The binder covers a proline-rich surface on a DUF2007 domain-containing protein from Halovibrio. On one side of this patch a loop runs into a short, charged helix, and on the other a strand leads into a second helix, close to the amino terminus of the chain. The binder is an 81-residue minibinder that meets the patch with its third and fourth helices. All structures and outcomes here are computed, and none has been measured in the laboratory.

Target sequence: MTQVVSATYNSTMQAVNAYDELISMDFPREKVFFDKDANVVKVIVPDPGQREAQEMLNRHEPVDVQITPYEE

Starting binder: SVKERFVSVLEKAGFSGKEAEEAYQQLLNASDEEFREIGLKLYDEVADKLENDDSLSEEEKDKLFVAFMKALREIKRLKDQ

In the starting design, binder helix 3 lays L40 and Y43 against target P28 and K31, while its A47 rests on target P46. Helix 4 places F65 on target P46, P48 and G49, then continues toward the target loop that holds D26 and F27. Each variant is made from the best design so far and compared with it.

## Variant 1: F65W

The mutation F65W is predicted to improve binding greatly. From helix 4, tryptophan covers the same target residues as phenylalanine did: P46, P48 and G49. Proline rings and the exposed backbone of glycine make a good seat for an aromatic face, and the larger indole probably covers that seat more fully. Nearby, binder E51 gains a contact with target P46 as binder Y43 loses one. W65 is carried forward.

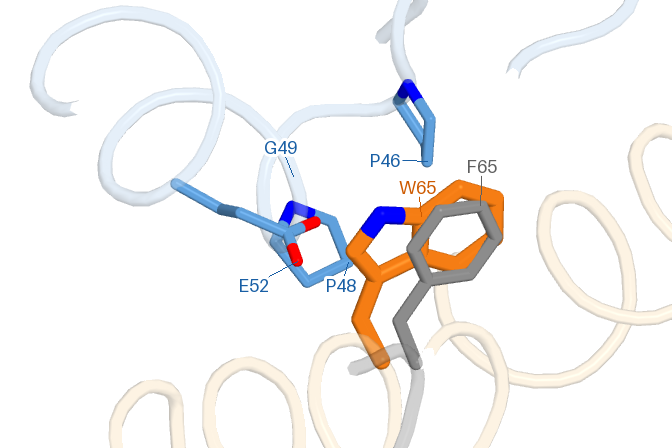
F65W beside target P46, P48, G49 and E52, with the old side chain in gray, the new one in orange and target residues in blue. Each close-up shows one of several predicted models, with close polar atoms joined by dashes; a bond that most other predictions lack is treated as absent in the text.

## Variant 2: Y43W and A47I

With Y43W and A47I together in helix 3, the design ranks far lower. Y43 had lain against target F27, P28 and K31 and hydrogen-bonded to the backbone of target I44, while A47 touched target P46. The model cannot place this variant reliably, so its contacts are unknown. Crowding by larger side chains is plausible, but neither mutation can be blamed alone, and both are dropped.

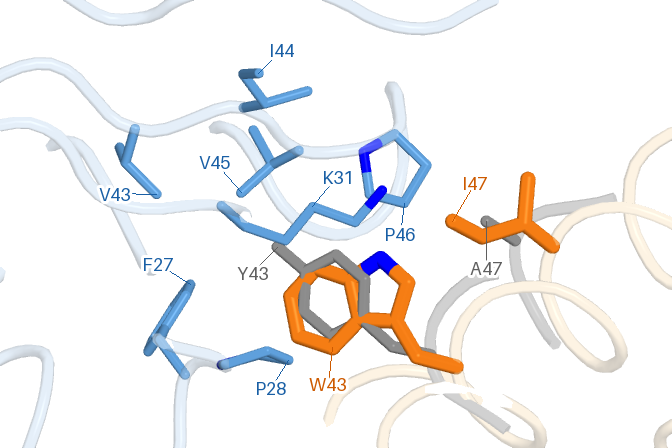
Y43W and A47I, with target F27, P28, K31 and V43 through P46.

## Variant 3: Y43D

Y43D makes the design much less likely to bind, by the model. Again no dependable arrangement of the complex emerges. Aspartate has no ring to cover target F27 and P28, and is probably too short to reach the backbone of I44. This suggests that tyrosine's particular shape and hydroxyl help to seat helix 3, and Y43 stays.

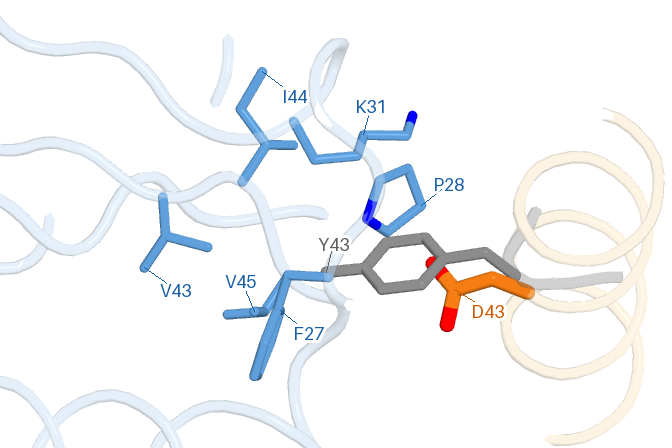
Y43D, laid onto the earlier design's pose, with target F27, P28, K31 and V43 through V45.

## Variant 4: G39K and D62S

The variant carrying G39K and D62S is predicted to bind much more tightly. In helix 3, G39 had no lasting contact with the target. Lysine reaches the target loop, lies along D26 and P28, and forms both a salt bridge with D26 and a hydrogen bond to its backbone. A long, positively charged side chain suits this acidic spot beside a proline.

In helix 4, D62 had touched target P48 and formed a salt bridge with target R51. Serine exchanges these for a hydrogen bond to the P48 backbone. Either change could contribute, and their shares cannot be separated. Both join W65 in the best design so far.

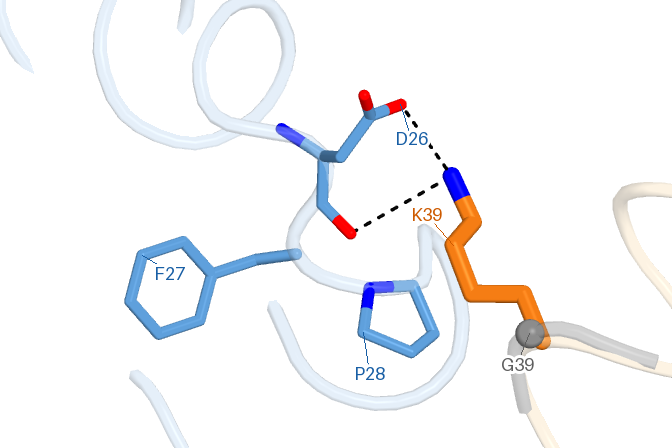
G39K, with target D26, F27 and P28.

## Variant 5: E59D

E59D is predicted to be neutral. Neither acid makes a persistent target contact from this helix 4 position, so shortening the side chain has little to disturb. E59 is retained.

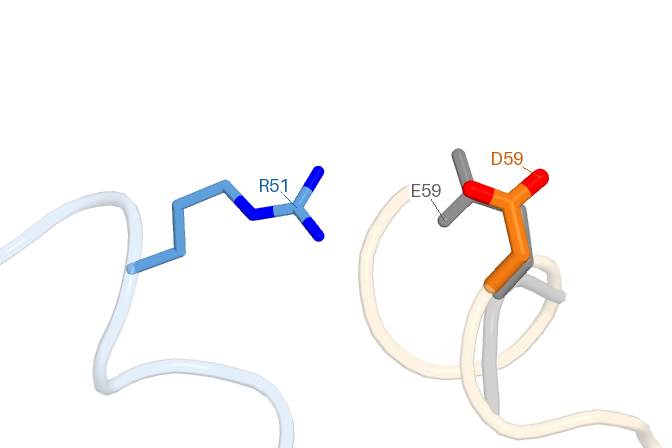
E59D, with target R51.

## Variant 6: R36L

The helix 3 mutation R36L is predicted to be strongly deleterious. Arginine sat near the like charge of target R29, whereas leucine only grazes target E30. Removing a repulsion might seem helpful, but binder L40 loses its packing against target E30 and K31, and binder K39 its packing against target D26. The penalty may therefore come from leucine unsettling its neighbours. R36 remains.

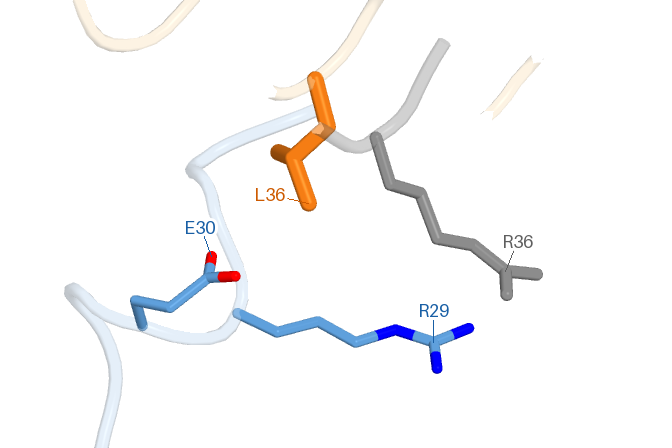
R36L, with target R29 and E30.

## Variant 7: L50F

L50F leaves the ranking about where it was. Leucine at this helix 3 position had no regular contact with the target, and phenylalanine reaches target P48. That proline is already covered by binder K61 and W65, which may be why another contact adds so little. The mutation is not adopted.

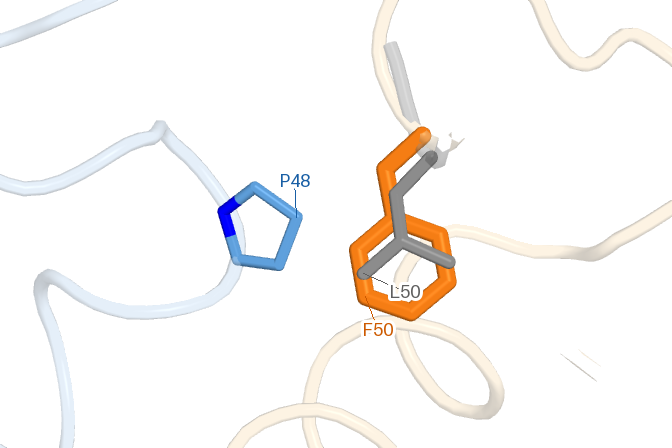
L50F, with target P48.

## Variant 8: A47L

With A47L, the design is predicted to bind much more weakly. Leucine touches target P46 as alanine did, but binder W65 loses contact with target P48. Gains elsewhere, including a hydrogen bond from binder E51 to target T2, do not compensate. The extra bulk on helix 3 seems to interfere with the seating of the tryptophan, and A47 is kept.

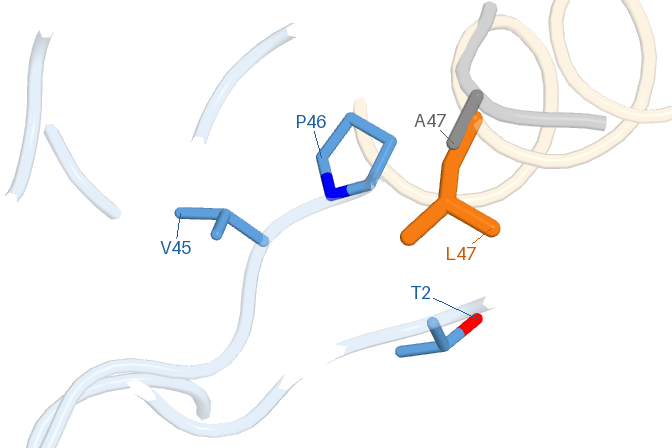
A47L, with target T2, V45 and P46.

## Variant 9: E59A

E59A has no appreciable effect on predicted binding. Alanine, like glutamate, forms no stable contact with the target, so even the charge at this position appears dispensable. The best design so far is unchanged.

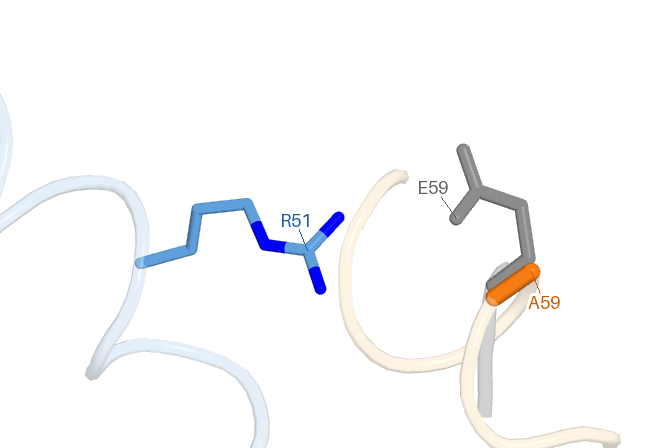
E59A, with target R51.

## Variant 10: I38V and E51T

Combining I38V and E51T in helix 3 gives a variant that ranks about the same. Position 38 has no sustained target contact with either side chain. E51 had rested on target M1, and the shorter threonine only brushes M1 and P46. Binder S62 gains a hydrogen bond to target R51, with no evident net benefit. Neither mutation is carried forward.

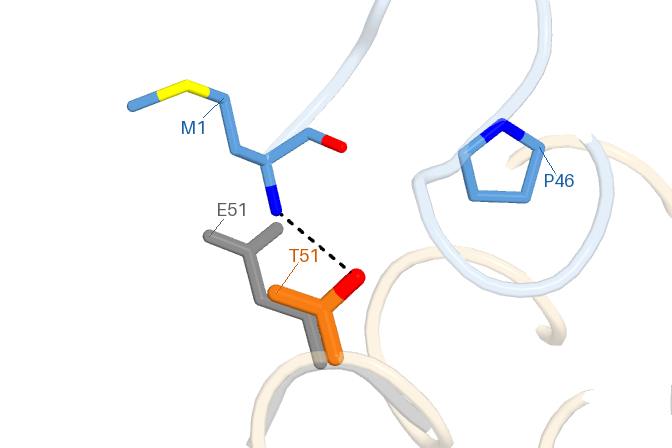
E51T, with target M1 and P46.

## Variant 11: E51T and E59D

Pairing E51T with E59D is also predicted to be neutral. Threonine again replaces packing on target M1 with a light touch on M1 and P46, and D59 just reaches target R51, which E59 did not engage. The two results with T51 suggest that the contact with the target's amino terminus matters little. Both glutamates stay.

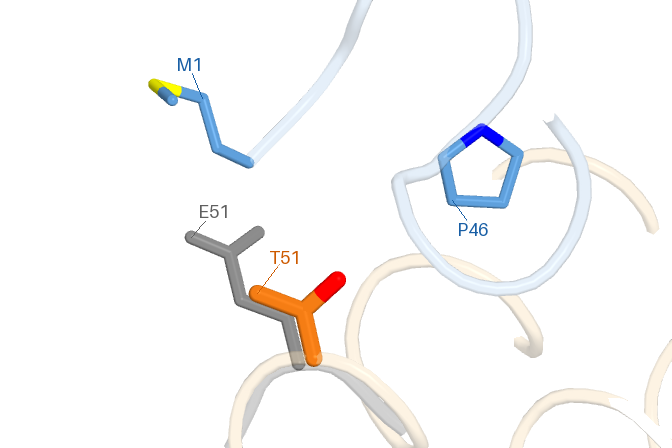
E51T in this pairing, with target M1 and P46.

## Variant 12: A47G and V66A

A47G with V66A leaves the design about as likely to bind, by the model. Both smaller residues nearly lose their partners, target P46 for position 47 and target E52 for position 66. Binder Y43 gains contacts with target V45 and P46, and binder R36 with target R29, while binder S62 loses its hydrogen bond to target P48. These gains and losses may offset each other. The pair is set aside.

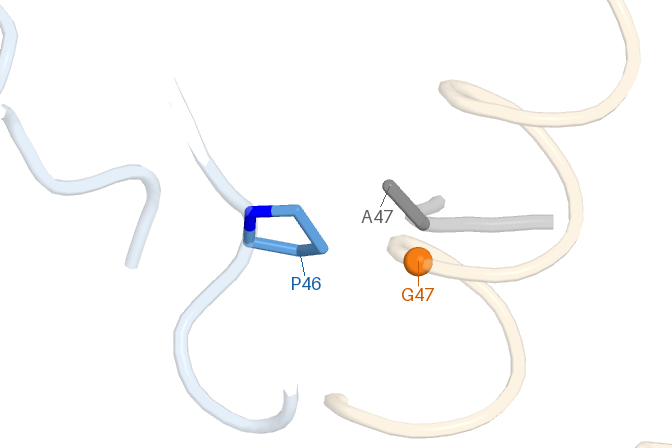
A47G, with target P46.

## Variant 13: V66T

The V66T variant ranks level with the best design so far. Valine in helix 4 lay against target E52, and threonine, similar in shape but polar, makes only marginal contact. As the alanine variant also suggested, this packing seems to contribute little. V66 is retained.

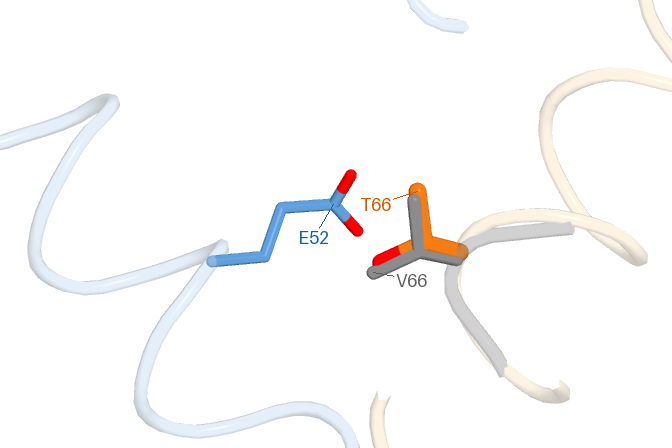
V66T, with target E52.

## Variant 14: W65F

W65F, which restores the starting residue, is predicted to impair binding severely. Phenylalanine still meets target P46, P48 and G49, so the difference presumably lies in how fully the ring covers them. Binder Y43 regains target P46, and binder E51 comes near the like charge of target D47. The preference for tryptophan thus holds with K39 and S62 present, and W65 stays.

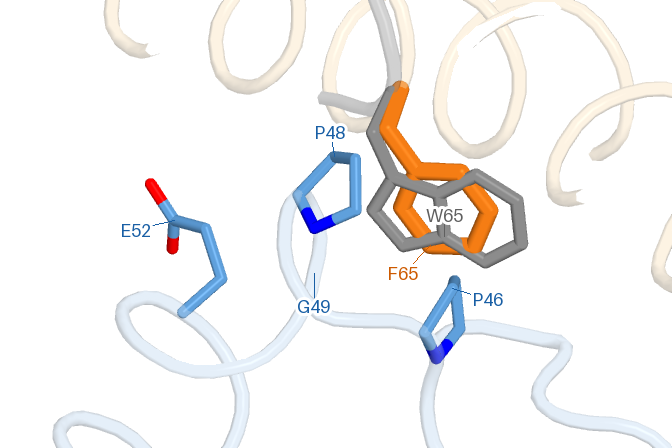
W65F, with target P46, P48, G49 and E52.

## Variant 15: D44E

Predicted binding is essentially unchanged by D44E. Aspartate in helix 3 formed a salt bridge with target K31, and glutamate preserves the bridge while also lying against the lysine. The flexibility of both side chains probably absorbs the extra length. The design keeps D44.

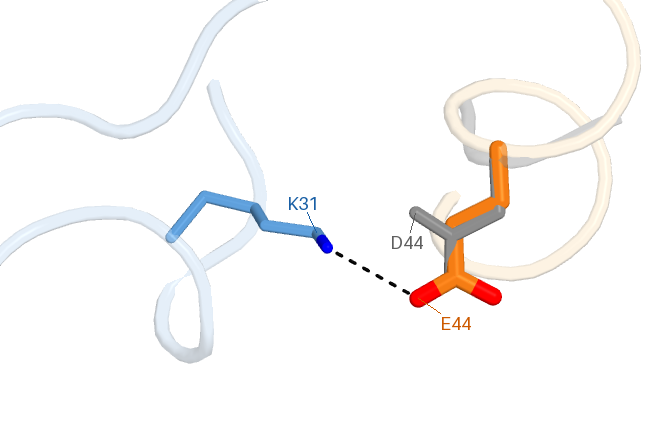
D44E, with target K31.

## Variant 16: L40F

The L40F variant ranks lower. From helix 3, phenylalanine touches the same target residues as leucine, P28, E30 and K31, so the contacts do not explain the loss. A flat, rigid ring may fit this spot less well than a branched aliphatic chain. L40 remains.

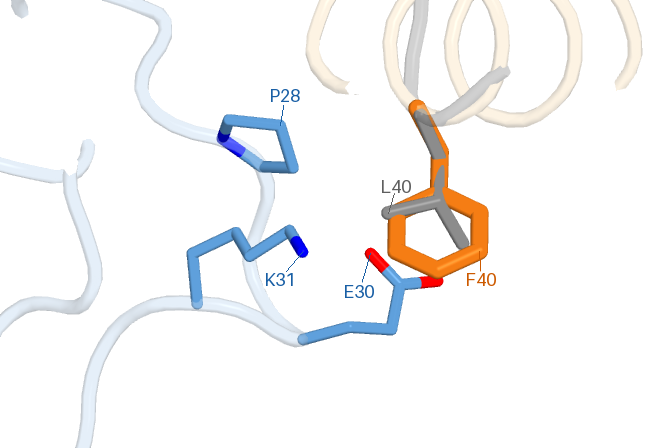
L40F, with target P28, E30 and K31.

## Variant 17: D44N and E59D

Together, D44N and E59D are predicted to be neutral. Asparagine replaces the salt bridge to target K31 with a hydrogen bond, and position 59 still has no lasting target contact. Since E59D alone made no difference, an uncharged polar partner appears sufficient for K31. Neither mutation is adopted.

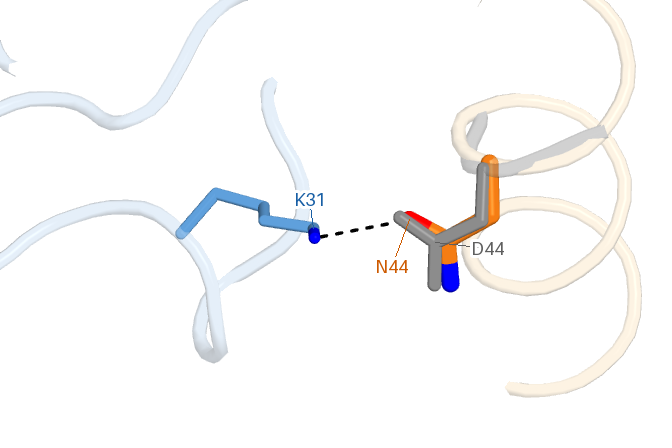
D44N, with target K31.

## Variant 18: A47K

A47K is predicted to impair binding. Lysine keeps alanine's contact with target P46 and adds target T2, to which binder E51 now hydrogen-bonds. However, binder W65 loses target P48, just as it did with A47L. Two chemically different residues share this effect, which points to size as the cause. Lysine's flexibility may explain its smaller penalty. A47 is kept.

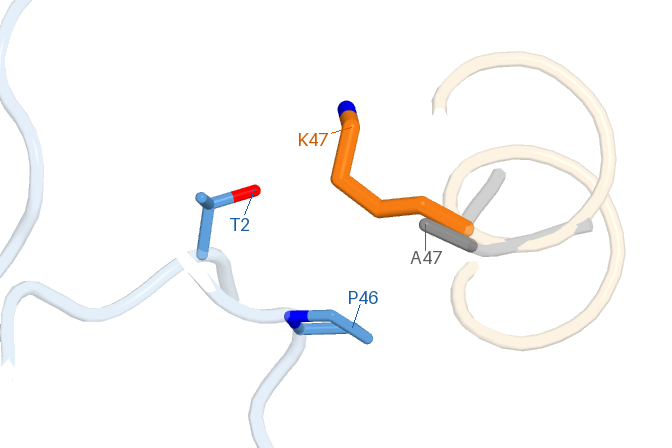
A47K, with target T2 and P46.

## Variant 19: R36G

With R36G, the design ranks about the same. Glycine removes the positive charge near target R29 and makes no persistent contact of its own. Arginine therefore appears unnecessary, and the penalty for R36L more likely reflects something leucine introduces. The mutation is not carried forward.

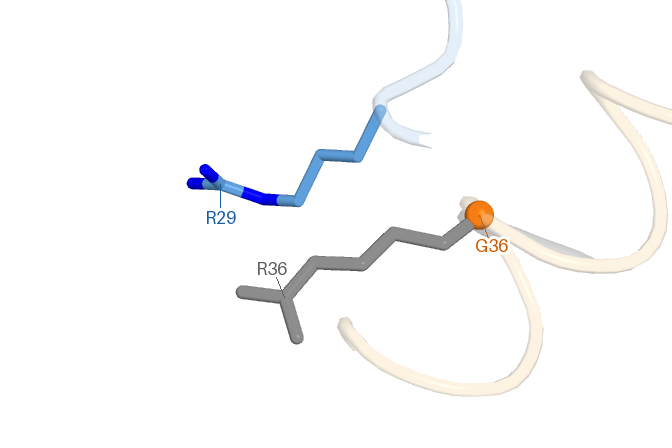
R36G, with target R29.

## The final design

The best design overall carries G39K, D62S and F65W. It ranks far higher than the starting design, and its interface is predicted with confidence.

Final binder: SVKERFVSVLEKAGFSGKEAEEAYQQLLNASDEEFREIKLKLYDEVADKLENDDSLSEEEKSKLWVAFMKALREIKRLKDQ

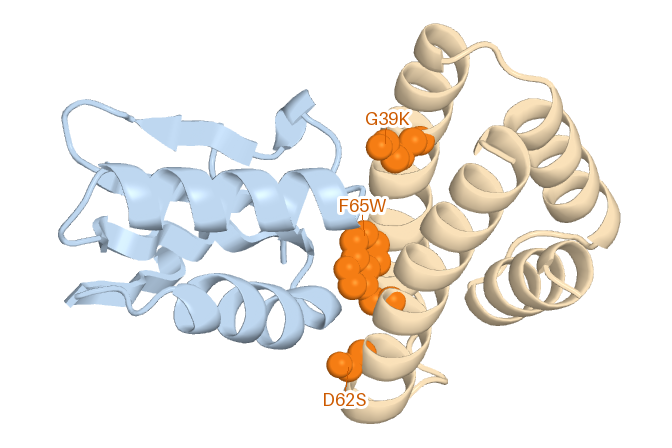
The whole final complex, with the target in pale blue, the binder in pale orange and the side chains that differ from the start as orange spheres.

The predictions favor a binder that sets an aromatic side chain on each half of the target patch. At binder position 65, tryptophan is strongly preferred to phenylalanine over target P46, P48 and G49. At position 43, tyrosine covers target F27, P28 and K31 and hydrogen-bonds to the I44 backbone. Beside it, leucine suits position 40 better than phenylalanine does.

Polar contacts surround this core. The model favors the combination of binder K39, which pairs with target D26, and binder S62, which bonds to the backbone of target P48, although neither was tested alone. At binder position 44, aspartate, glutamate and asparagine all serve as partners for target K31. Binder positions 38, 50, 51, 59 and 66 tolerate the substitutions tried, with no predicted gain.

Binder position 47 is best kept small, as alanine or perhaps glycine, since leucine and lysine both cost W65 its contact with target P48. The predictions also argue against aspartate at binder position 43 and leucine at position 36. On this surface, an added contact or a relieved repulsion is unlikely to improve predicted binding if it disturbs the packing of binder L40, Y43 or W65.